# Minibinder variants against acetyltransferase YpeA

The target was acetyltransferase YpeA from Bacillota.

Target sequence: MKIRKATTKDISGIIDLYTILFSDMAKLQPGYFKVAKQDDEFIRMIIENEDSDILIAYDTKIIGLALVQKQKTPPYNCLVEHNFAYLMDFVVEPVFRNKGIGKKLIESVKKWALEKDCKYIELNVLSQNDKAIALYKAMDFDEEMKTMRMKL

Starting binder sequence: ETAEEFVRRVLREAGKFLEKGQYEEAEQYMEDNRAEFERILEKHFIANGASPKSAKDFVENLFDKLTLAVYKSAREADFVVKKTFNPR

This is the structural model for those sequences.
């Protein structure tokens, strides 16, 4: 198993993983997410942009991905200015879970972020995703902010 | 119209083209709005304490990120807008 940056030759396998990701999100929050297919133009734009990459785990096929994007904090006078890495999407194929692949992907995200001179890595995770939250905490992520919702 | 309302309007209109599979039209619509987007948002950040250089640099980068986000989904575009205008 190897981890590398995606090229446009990887788009088909990446789309398959996004279908799994959207299905997982829909199971966790069916009122807000549904099964969908990720458009290939989005994936191409991410791969080709200098400030983003898709890191893929490969073992005879693509079995996991982490989409990372370099961002900067908005320049409000009340905010400290930082560059940071946004981990937008993260998924491992179900039959390959619990084998350390997610940990290795996150280690590669950390390396990517350091190479881009980022001060931290930031992500969002659905509150019901106990397994992902446990992995992130084990990898030294802290909960810094909570989104609260009141149904009306 | 606030800066946030302007941005949401632009992204909503671009999204309509994308829903119809009109990718070239969406790209042209975004590009047609780039100058006004940059002007409005630079003013917004300057009014909130950014230097002109810091505002300009951030806003140029933000336009590209919002374009990527709307190509991903309406939800990702909304998330980026919230992070931009409500970072706390």
């Amino acid at each position: 198993m190897k981890i590398r940056k995606a090229t446009t030759k990887d788009i088909s396998g990446i789309i398959d993983l996004y279908t799994i990701l959207f299905s997982d999100m829909a199971k966790l929050q069916p009122g807000y997410f549904k099964v969908a297919k990720q458009d290939d133009e989005f994936i191409r734009m991410i791969i080709e942009n200098e400030d983003s990459d898709i890191l893929i785990a490969y073992d005879t096929k693509i079995i996991g991905l982490a989409l990372v994007q370099k961002q900067k904090t908005p320049p409000y006078n009340c905010l400290v200015e930082h560059n940071f890495a946004y981990l937008m999407d993260f998924v491992v194929e179900p039959v390959f879970r619990n084998k350390g692949i997610g940990k290795k992907l996150i280690e590669s995200v950390k390396k990517w972020a350091l190479e881009k001179d980022c001060k931290y890595i930031e992500l969002n995770v659905l509150s019901q995703n106990d397994k992902a939250i446990a992995l992130y905490k084990a990898m030294d992520f802290d909960e810094e902010m909570k989104t609260m919702r009141m149904k009306l | 119209e606030t800066a946030e309302e302007f941005v949401r309007r632009v992204l909503r209109e671009a999204g309509k083209f994308l829903e119809k599979g009109q990718y070239e039209e969406a790209e042209q619509y975004m590009e047609d709005n780039r100058a006004e987007f940059e002007r409005i948002l630079e003013k917004h950040f300057i009014a909130n304490g950014a230097s002109p250089k810091s505002a300009k640099d951030f806003v140029e980068n933000l336009f590209d990120k919002l374009t990527l986000a709307v190509y991903k989904s309406a939800r990702e575009a909304d998330f980026v807008v919230k992070k931009t205008f409500n970072p706390r």

All structures and outcomes here came from computation and interface scoring, not from experiment.

## Binder helix 4 and the target's strands

The first variant, Phe79→Arg in binder helix 4, was superior to the start by the score and became the running best. Phenylalanine had rested against target Tyr86 and Asn124. Arginine kept only the Tyr86 contact but added a hydrogen bond to it, while binder Glu76 lost its own. A polar side chain may have suited the surroundings of that tyrosine better.

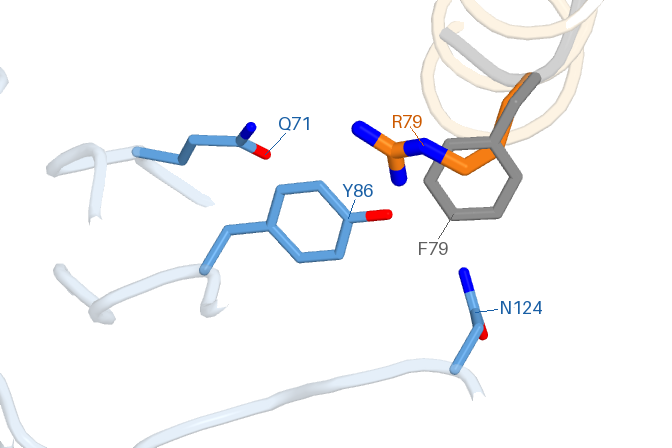
Phe79→Arg near target Gln71, Tyr86 and Asn124, with the old side chain gray, the new one orange and target residues blue. Here and below, any dashes link polar atoms that lie close in one sampled model; the discussion ignores those that don't recur across predictions.

## The Asp89 site and the Pro74–Pro75 loop

Ala55→Trp with Lys72→Thr, both in helix 3, made the modelled interaction far weaker, and neither was kept. Binder Ala55 had only grazed target Pro75, whereas binder Lys72 had lain against target Phe42 and Met88 and formed a salt bridge with Asp89. The variant could not be placed reliably, so crowding by tryptophan and loss of the charge pair both remained possible causes.

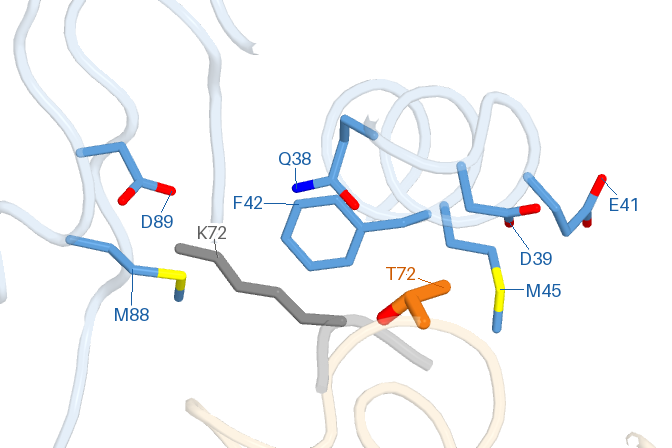
Lys72→Thr with target Phe42, Met88, Asp89 and their neighbours.

Phe45→Trp in helix 2, paired with Lys72→Tyr, was far inferior to the running best by the score. Binder Phe45 had covered target Pro75 and Tyr76. No dependable arrangement emerged to show whether the larger ring fitted there, and tyrosine could not supply lysine's positive charge.

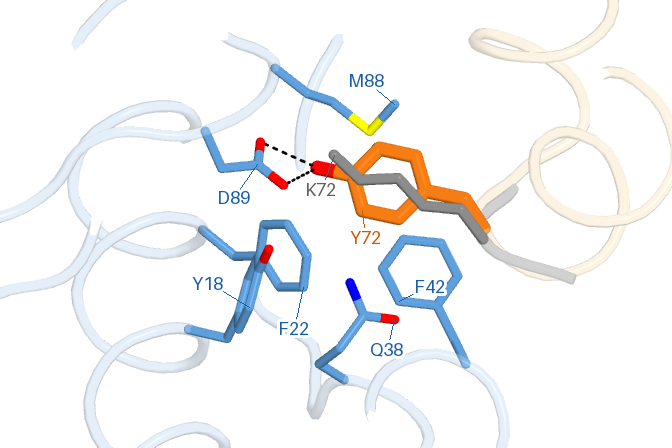
Lys72→Tyr among target Tyr18, Phe22, Phe42, Met88 and Asp89.

With Asn48→Ser and Glu76→Asp, the predicted interaction became much weaker. Binder Asn48 had touched target Tyr76 and shared a backbone hydrogen bond with Asn77, while binder Glu76 had reached target Met88. Both swaps shortened a side chain, but the complex was too uncertain to show what either did.

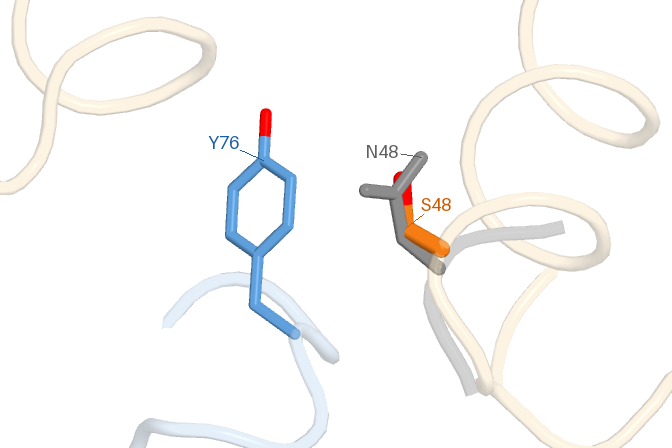
Asn48→Ser beside target Tyr76.

Phe58→Met plus Lys72→Gln also proved far inferior by the score, leaving the running best unchanged. The ring of binder Phe58, in helix 3, had spanned the target from Lys72 to Pro75. Methionine lacked that flat surface and glutamine lacked a charge for target Asp89. Either could have mattered, and there was no trustworthy structure to inspect.

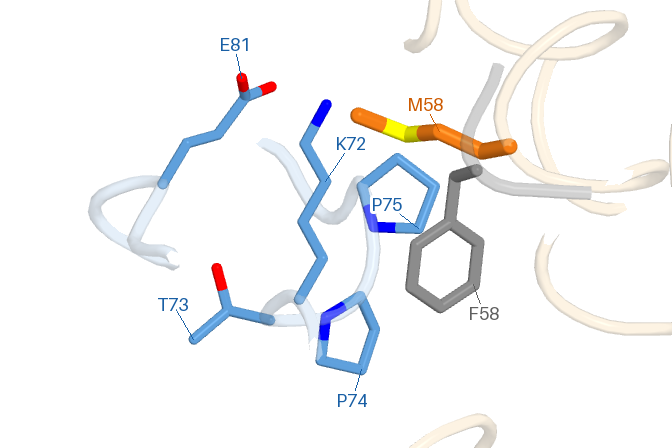
Phe58→Met with target Lys72, Thr73, Pro74, Pro75 and Glu81.

## Binder helix 3 and its neighbours

Lys65→Val together with Tyr71→Phe strengthened the modelled interaction, and both joined Arg79 in the running best. Valine touched target Gln69 and Gln71, as lysine had. Phenylalanine retained target Glu41 and Met45 and added Phe42, suggesting that a ring without a hydroxyl suited this largely nonpolar patch, though neither swap was tested alone.

Elsewhere, binder Asn61 gained a hydrogen bond to the backbone of target Lys70. Binder Glu27 formed a salt bridge with target Arg44 but also came near the like charge of target Glu41. Binder Asn48 lost its backbone bond, and binder Glu76 its contact with target Met88.

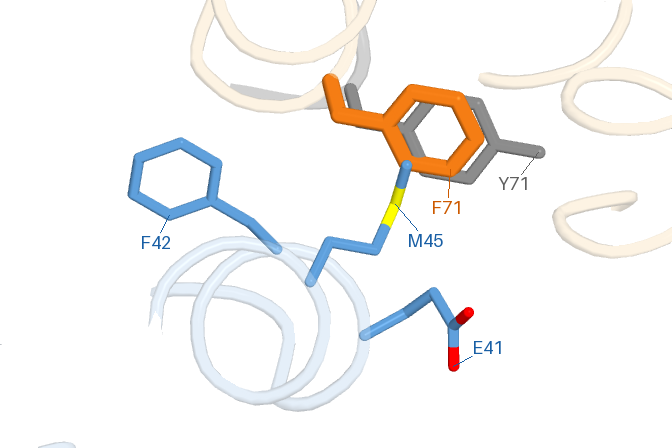
Tyr71→Phe beside target Glu41, Phe42 and Met45.

The variant carrying Ser54→Asn and Lys72→Trp was inferior by the score and was set aside. Binder position 54 kept its hydrogen bond to target Glu81. Tryptophan spread across target Phe22, Met25, Phe42, Met88 and Asp89, with a hydrogen bond to Asp89 replacing the salt bridge. Binder Leu68 shifted from target Met45 toward Phe42 and Met88, and binder Tyr23 and Glu27 lost their polar links to target Asp39 and Arg44. The broader contact apparently did not repay these losses.

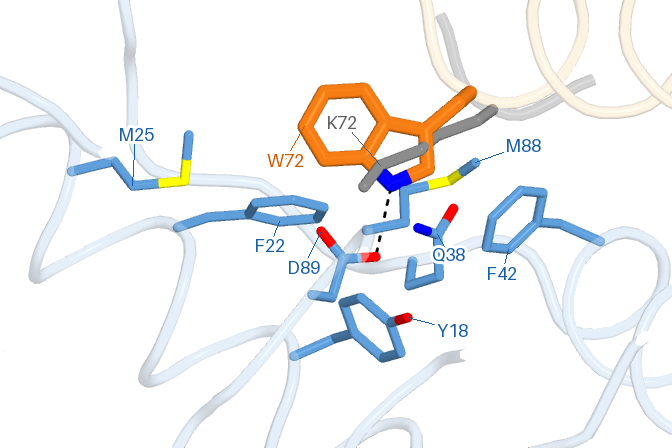
Lys72→Trp among target Phe22, Met25, Phe42, Met88 and Asp89.

Combining Phe45→Ser and Phe58→Leu left the modelled interaction far weaker than that of the running best. Binder Phe45 had met target Pro74, Pro75 and Tyr76, but serine reached only Pro75. Leucine held target Lys72 and Pro75 while giving up Thr73 and Pro74. Binder His44 and Ala50 also lost interactions with this loop, although Asn48 and Phe85 gained backbone hydrogen bonds to it. Aromatic rings stack well against proline, so removing both probably cost valuable surface.

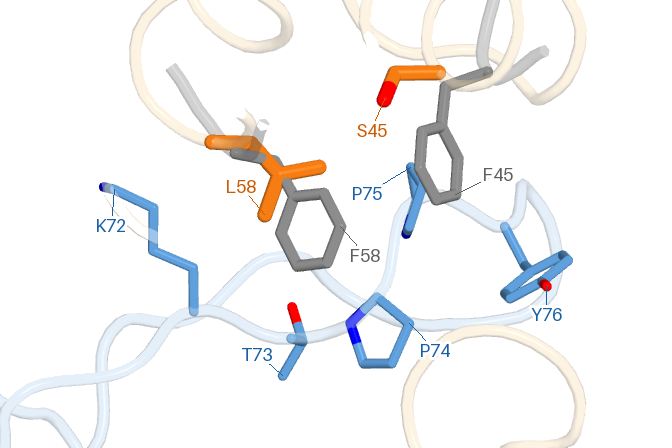
Phe58→Leu and Phe45→Ser along the target segment from Lys72 to Tyr76.

## The target's Glu41–Ile46 helix and nearby strands

Glu27→Lys with Arg79→Lys was superior by the score, and the pair entered the running best. In helix 2, binder Lys27 gave up the pairing with target Arg44 for a salt bridge to Glu41, and lay against Glu41 and Met45. Binder Lys79 left target Tyr86 and only brushed Asn124, so arginine's hydrogen bond was evidently dispensable. Binder Asn48 and Glu76 recovered their contacts with target Asn77 and Met88, and binder Lys83 reached target Phe84. Turning repulsion at Glu41 into attraction was a plausible explanation, but no variant isolated it.

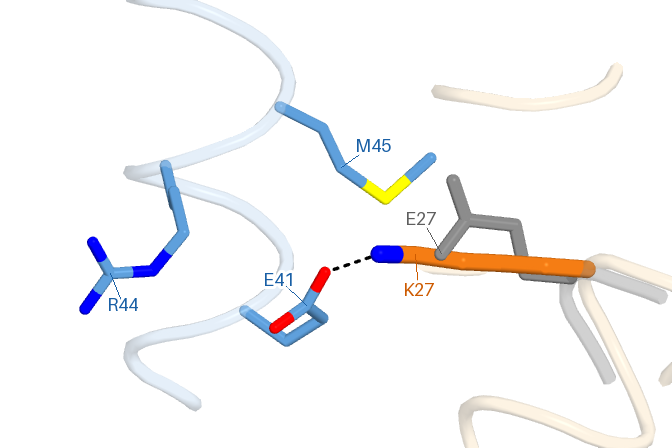
Glu27→Lys with target Glu41, Arg44 and Met45.

A much weaker predicted interaction followed Phe58→Leu and Leu68→Phe, so both were dropped. Binder Leu58 lost target Thr73, while binder Phe68 met the same target residues as leucine had: Met45, Ile46 and Asn49. Binder Asn61 gained contacts, and Glu76 traded target Met88 for Tyr86. These modest changes did not explain so large a decline.

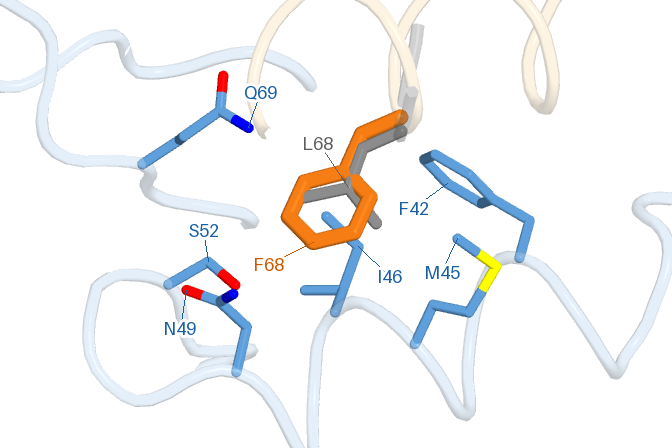
Leu68→Phe near target Phe42, Met45, Ile46 and Asn49.

Val65→Ala alone was far inferior to the running best by the score. Valine had sat against target Gln69 and Gln71, which alanine scarcely reached. New contacts from binder Asn61, Glu76 and Pro87 did not compensate. Since lysine had also covered both glutamines, this position seemed to need more side chain than a methyl group.

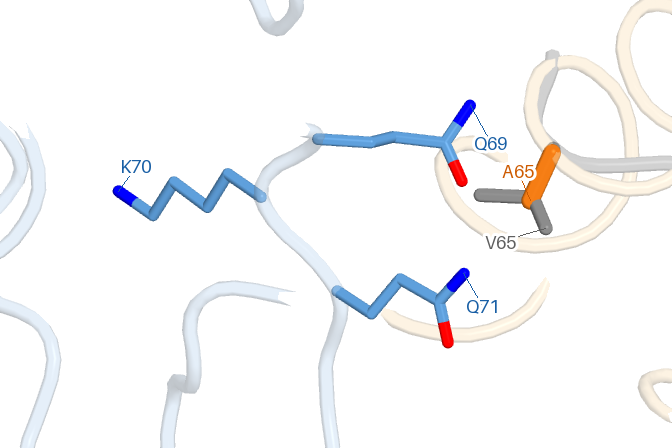
Val65→Ala over target Gln69, Lys70 and Gln71.

## Around target Tyr76, Met88 and Phe42

Thr84→Asn in helix 4 left the score about level and was not adopted. The hydrogen bond to target Tyr76 persisted, presumably because it used the binder's backbone. Added contacts from binder Asn61 to the backbone of target Lys72, and from binder Pro87 to target Cys78, brought no evident benefit.

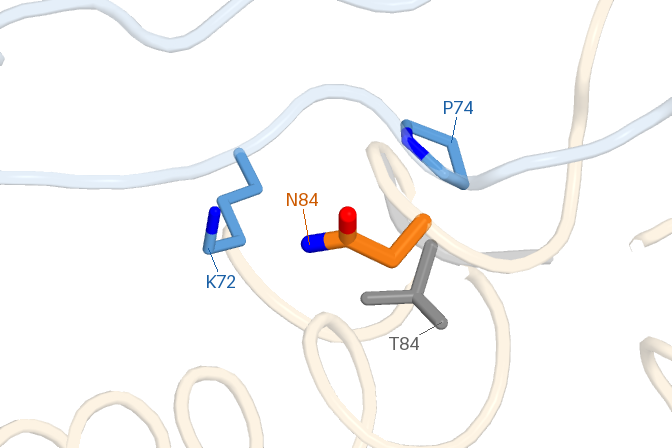
Thr84→Asn near target Lys72 and Pro74.

Glu76→Gln and Phe85→Pro together greatly weakened the modelled interaction and were discarded. Binder Glu76 had leaned on target Met88, and binder Phe85 had only skimmed target Tyr76. No reliable complex was predicted. Proline might have disturbed helix 4, or the loss of glutamate's charge might have mattered.

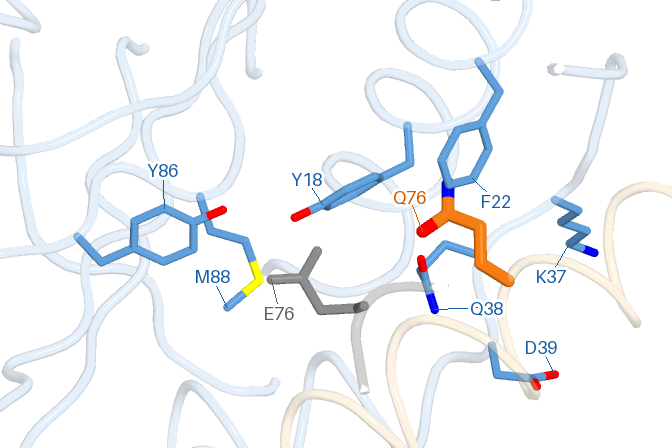
Glu76→Gln, overlaid on the earlier design's pose, with target Tyr18, Phe22, Gln38, Tyr86 and Met88.

By the score, Phe71→Ile was inferior, and the running best kept its phenylalanine. Isoleucine still touched target Phe42 and Met45 but missed Glu41. Binder Tyr23 also lost its hydrogen bond to target Asp39, and binder Leu68 parted from target Asn49. Both tyrosine and phenylalanine had extended to Glu41, suggesting that the reach of a ring was useful here.

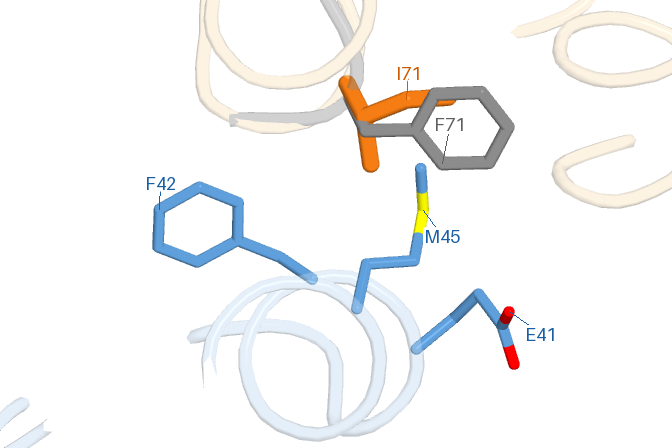
Phe71→Ile beside target Glu41, Phe42 and Met45.

Asp64→Thr with Pro87→Leu made no appreciable difference to the modelled interaction, and neither was carried forward. Binder position 64 remained at the fringe of target Asn49, while leucine reproduced proline's contacts with target Tyr76 and Leu79. Binder Phe45 slipped away from target Pro74 without an apparent net cost.

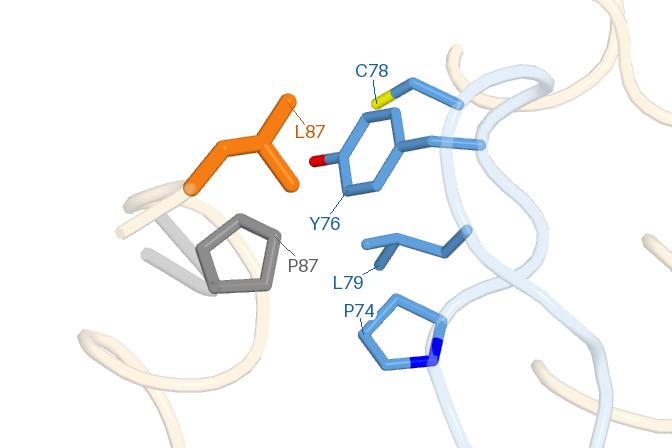
Pro87→Leu with target Pro74, Tyr76, Cys78 and Leu79.

Asn48→Ser by itself scored on a par with the running best, which stayed in place. Serine still touched target Tyr76, although the backbone bond to target Asn77 disappeared. This tolerance pointed to Glu76→Asp as the likelier problem in the earlier pair, with the caveat that the binder had since changed elsewhere.

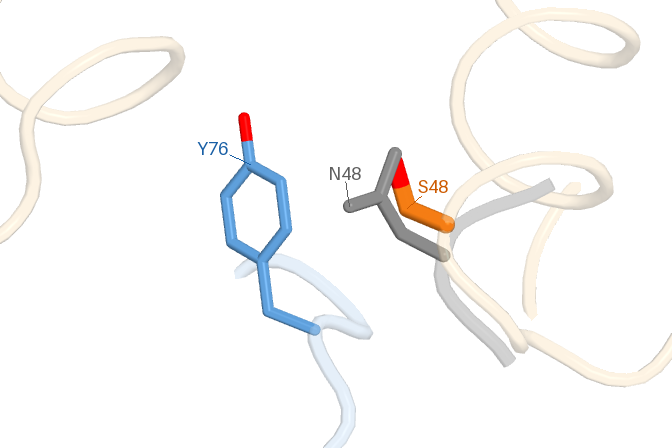
Asn48→Ser next to target Tyr76.

## The interface as a whole

The best design overall carried Glu27→Lys, Lys65→Val, Tyr71→Phe and Phe79→Lys. It was far superior to the start by the score, and its interface was predicted with confidence.

Best binder sequence: ETAEEFVRRVLREAGKFLEKGQYEEAKQYMEDNRAEFERILEKHFIANGASPKSAKDFVENLFDVLTLAVFKSAREADKVVKKTFNPR

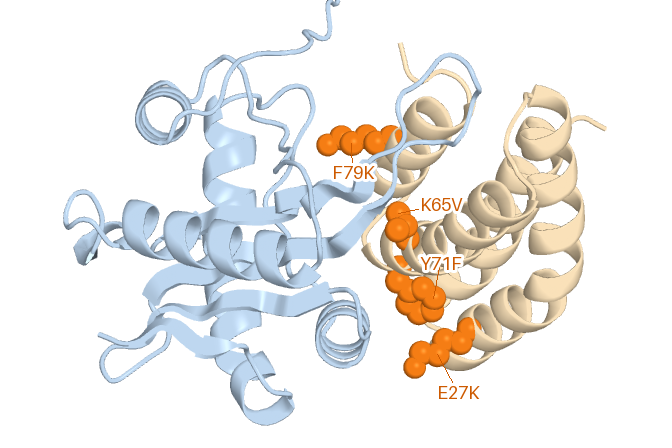
The whole complex, with the target pale blue, the binder pale orange and side chains that differ from the start as orange spheres.

Along the target's Glu41–Ile46 helix, the predictions favored an aromatic ring at binder position 71, where phenylalanine beat isoleucine, alongside Leu68 and a positive Lys27 facing target Glu41. Over target Gln69 and Gln71, they favored valine at binder position 65 far above alanine. The preferred designs also held binder Phe45 and Phe58 against the target's Pro74–Pro75 loop, binder Lys72 against target Phe42, Met88 and Asp89, and binder Glu76 beside target Met88. Among these positions, only 65 and 71 were tested singly, so the other preferences were inferred from paired swaps.

The predictions argued against shrinking position 65 or removing the ring at 71. More tentatively, they argued against enlarging Leu68, putting proline at 85, or replacing binder Phe45, Phe58, Lys72 or Glu76, since every variant that did so was inferior by the score. Binder positions 48, 64, 79, 84 and 87 accepted the alternatives tried and appeared to offer the most freedom.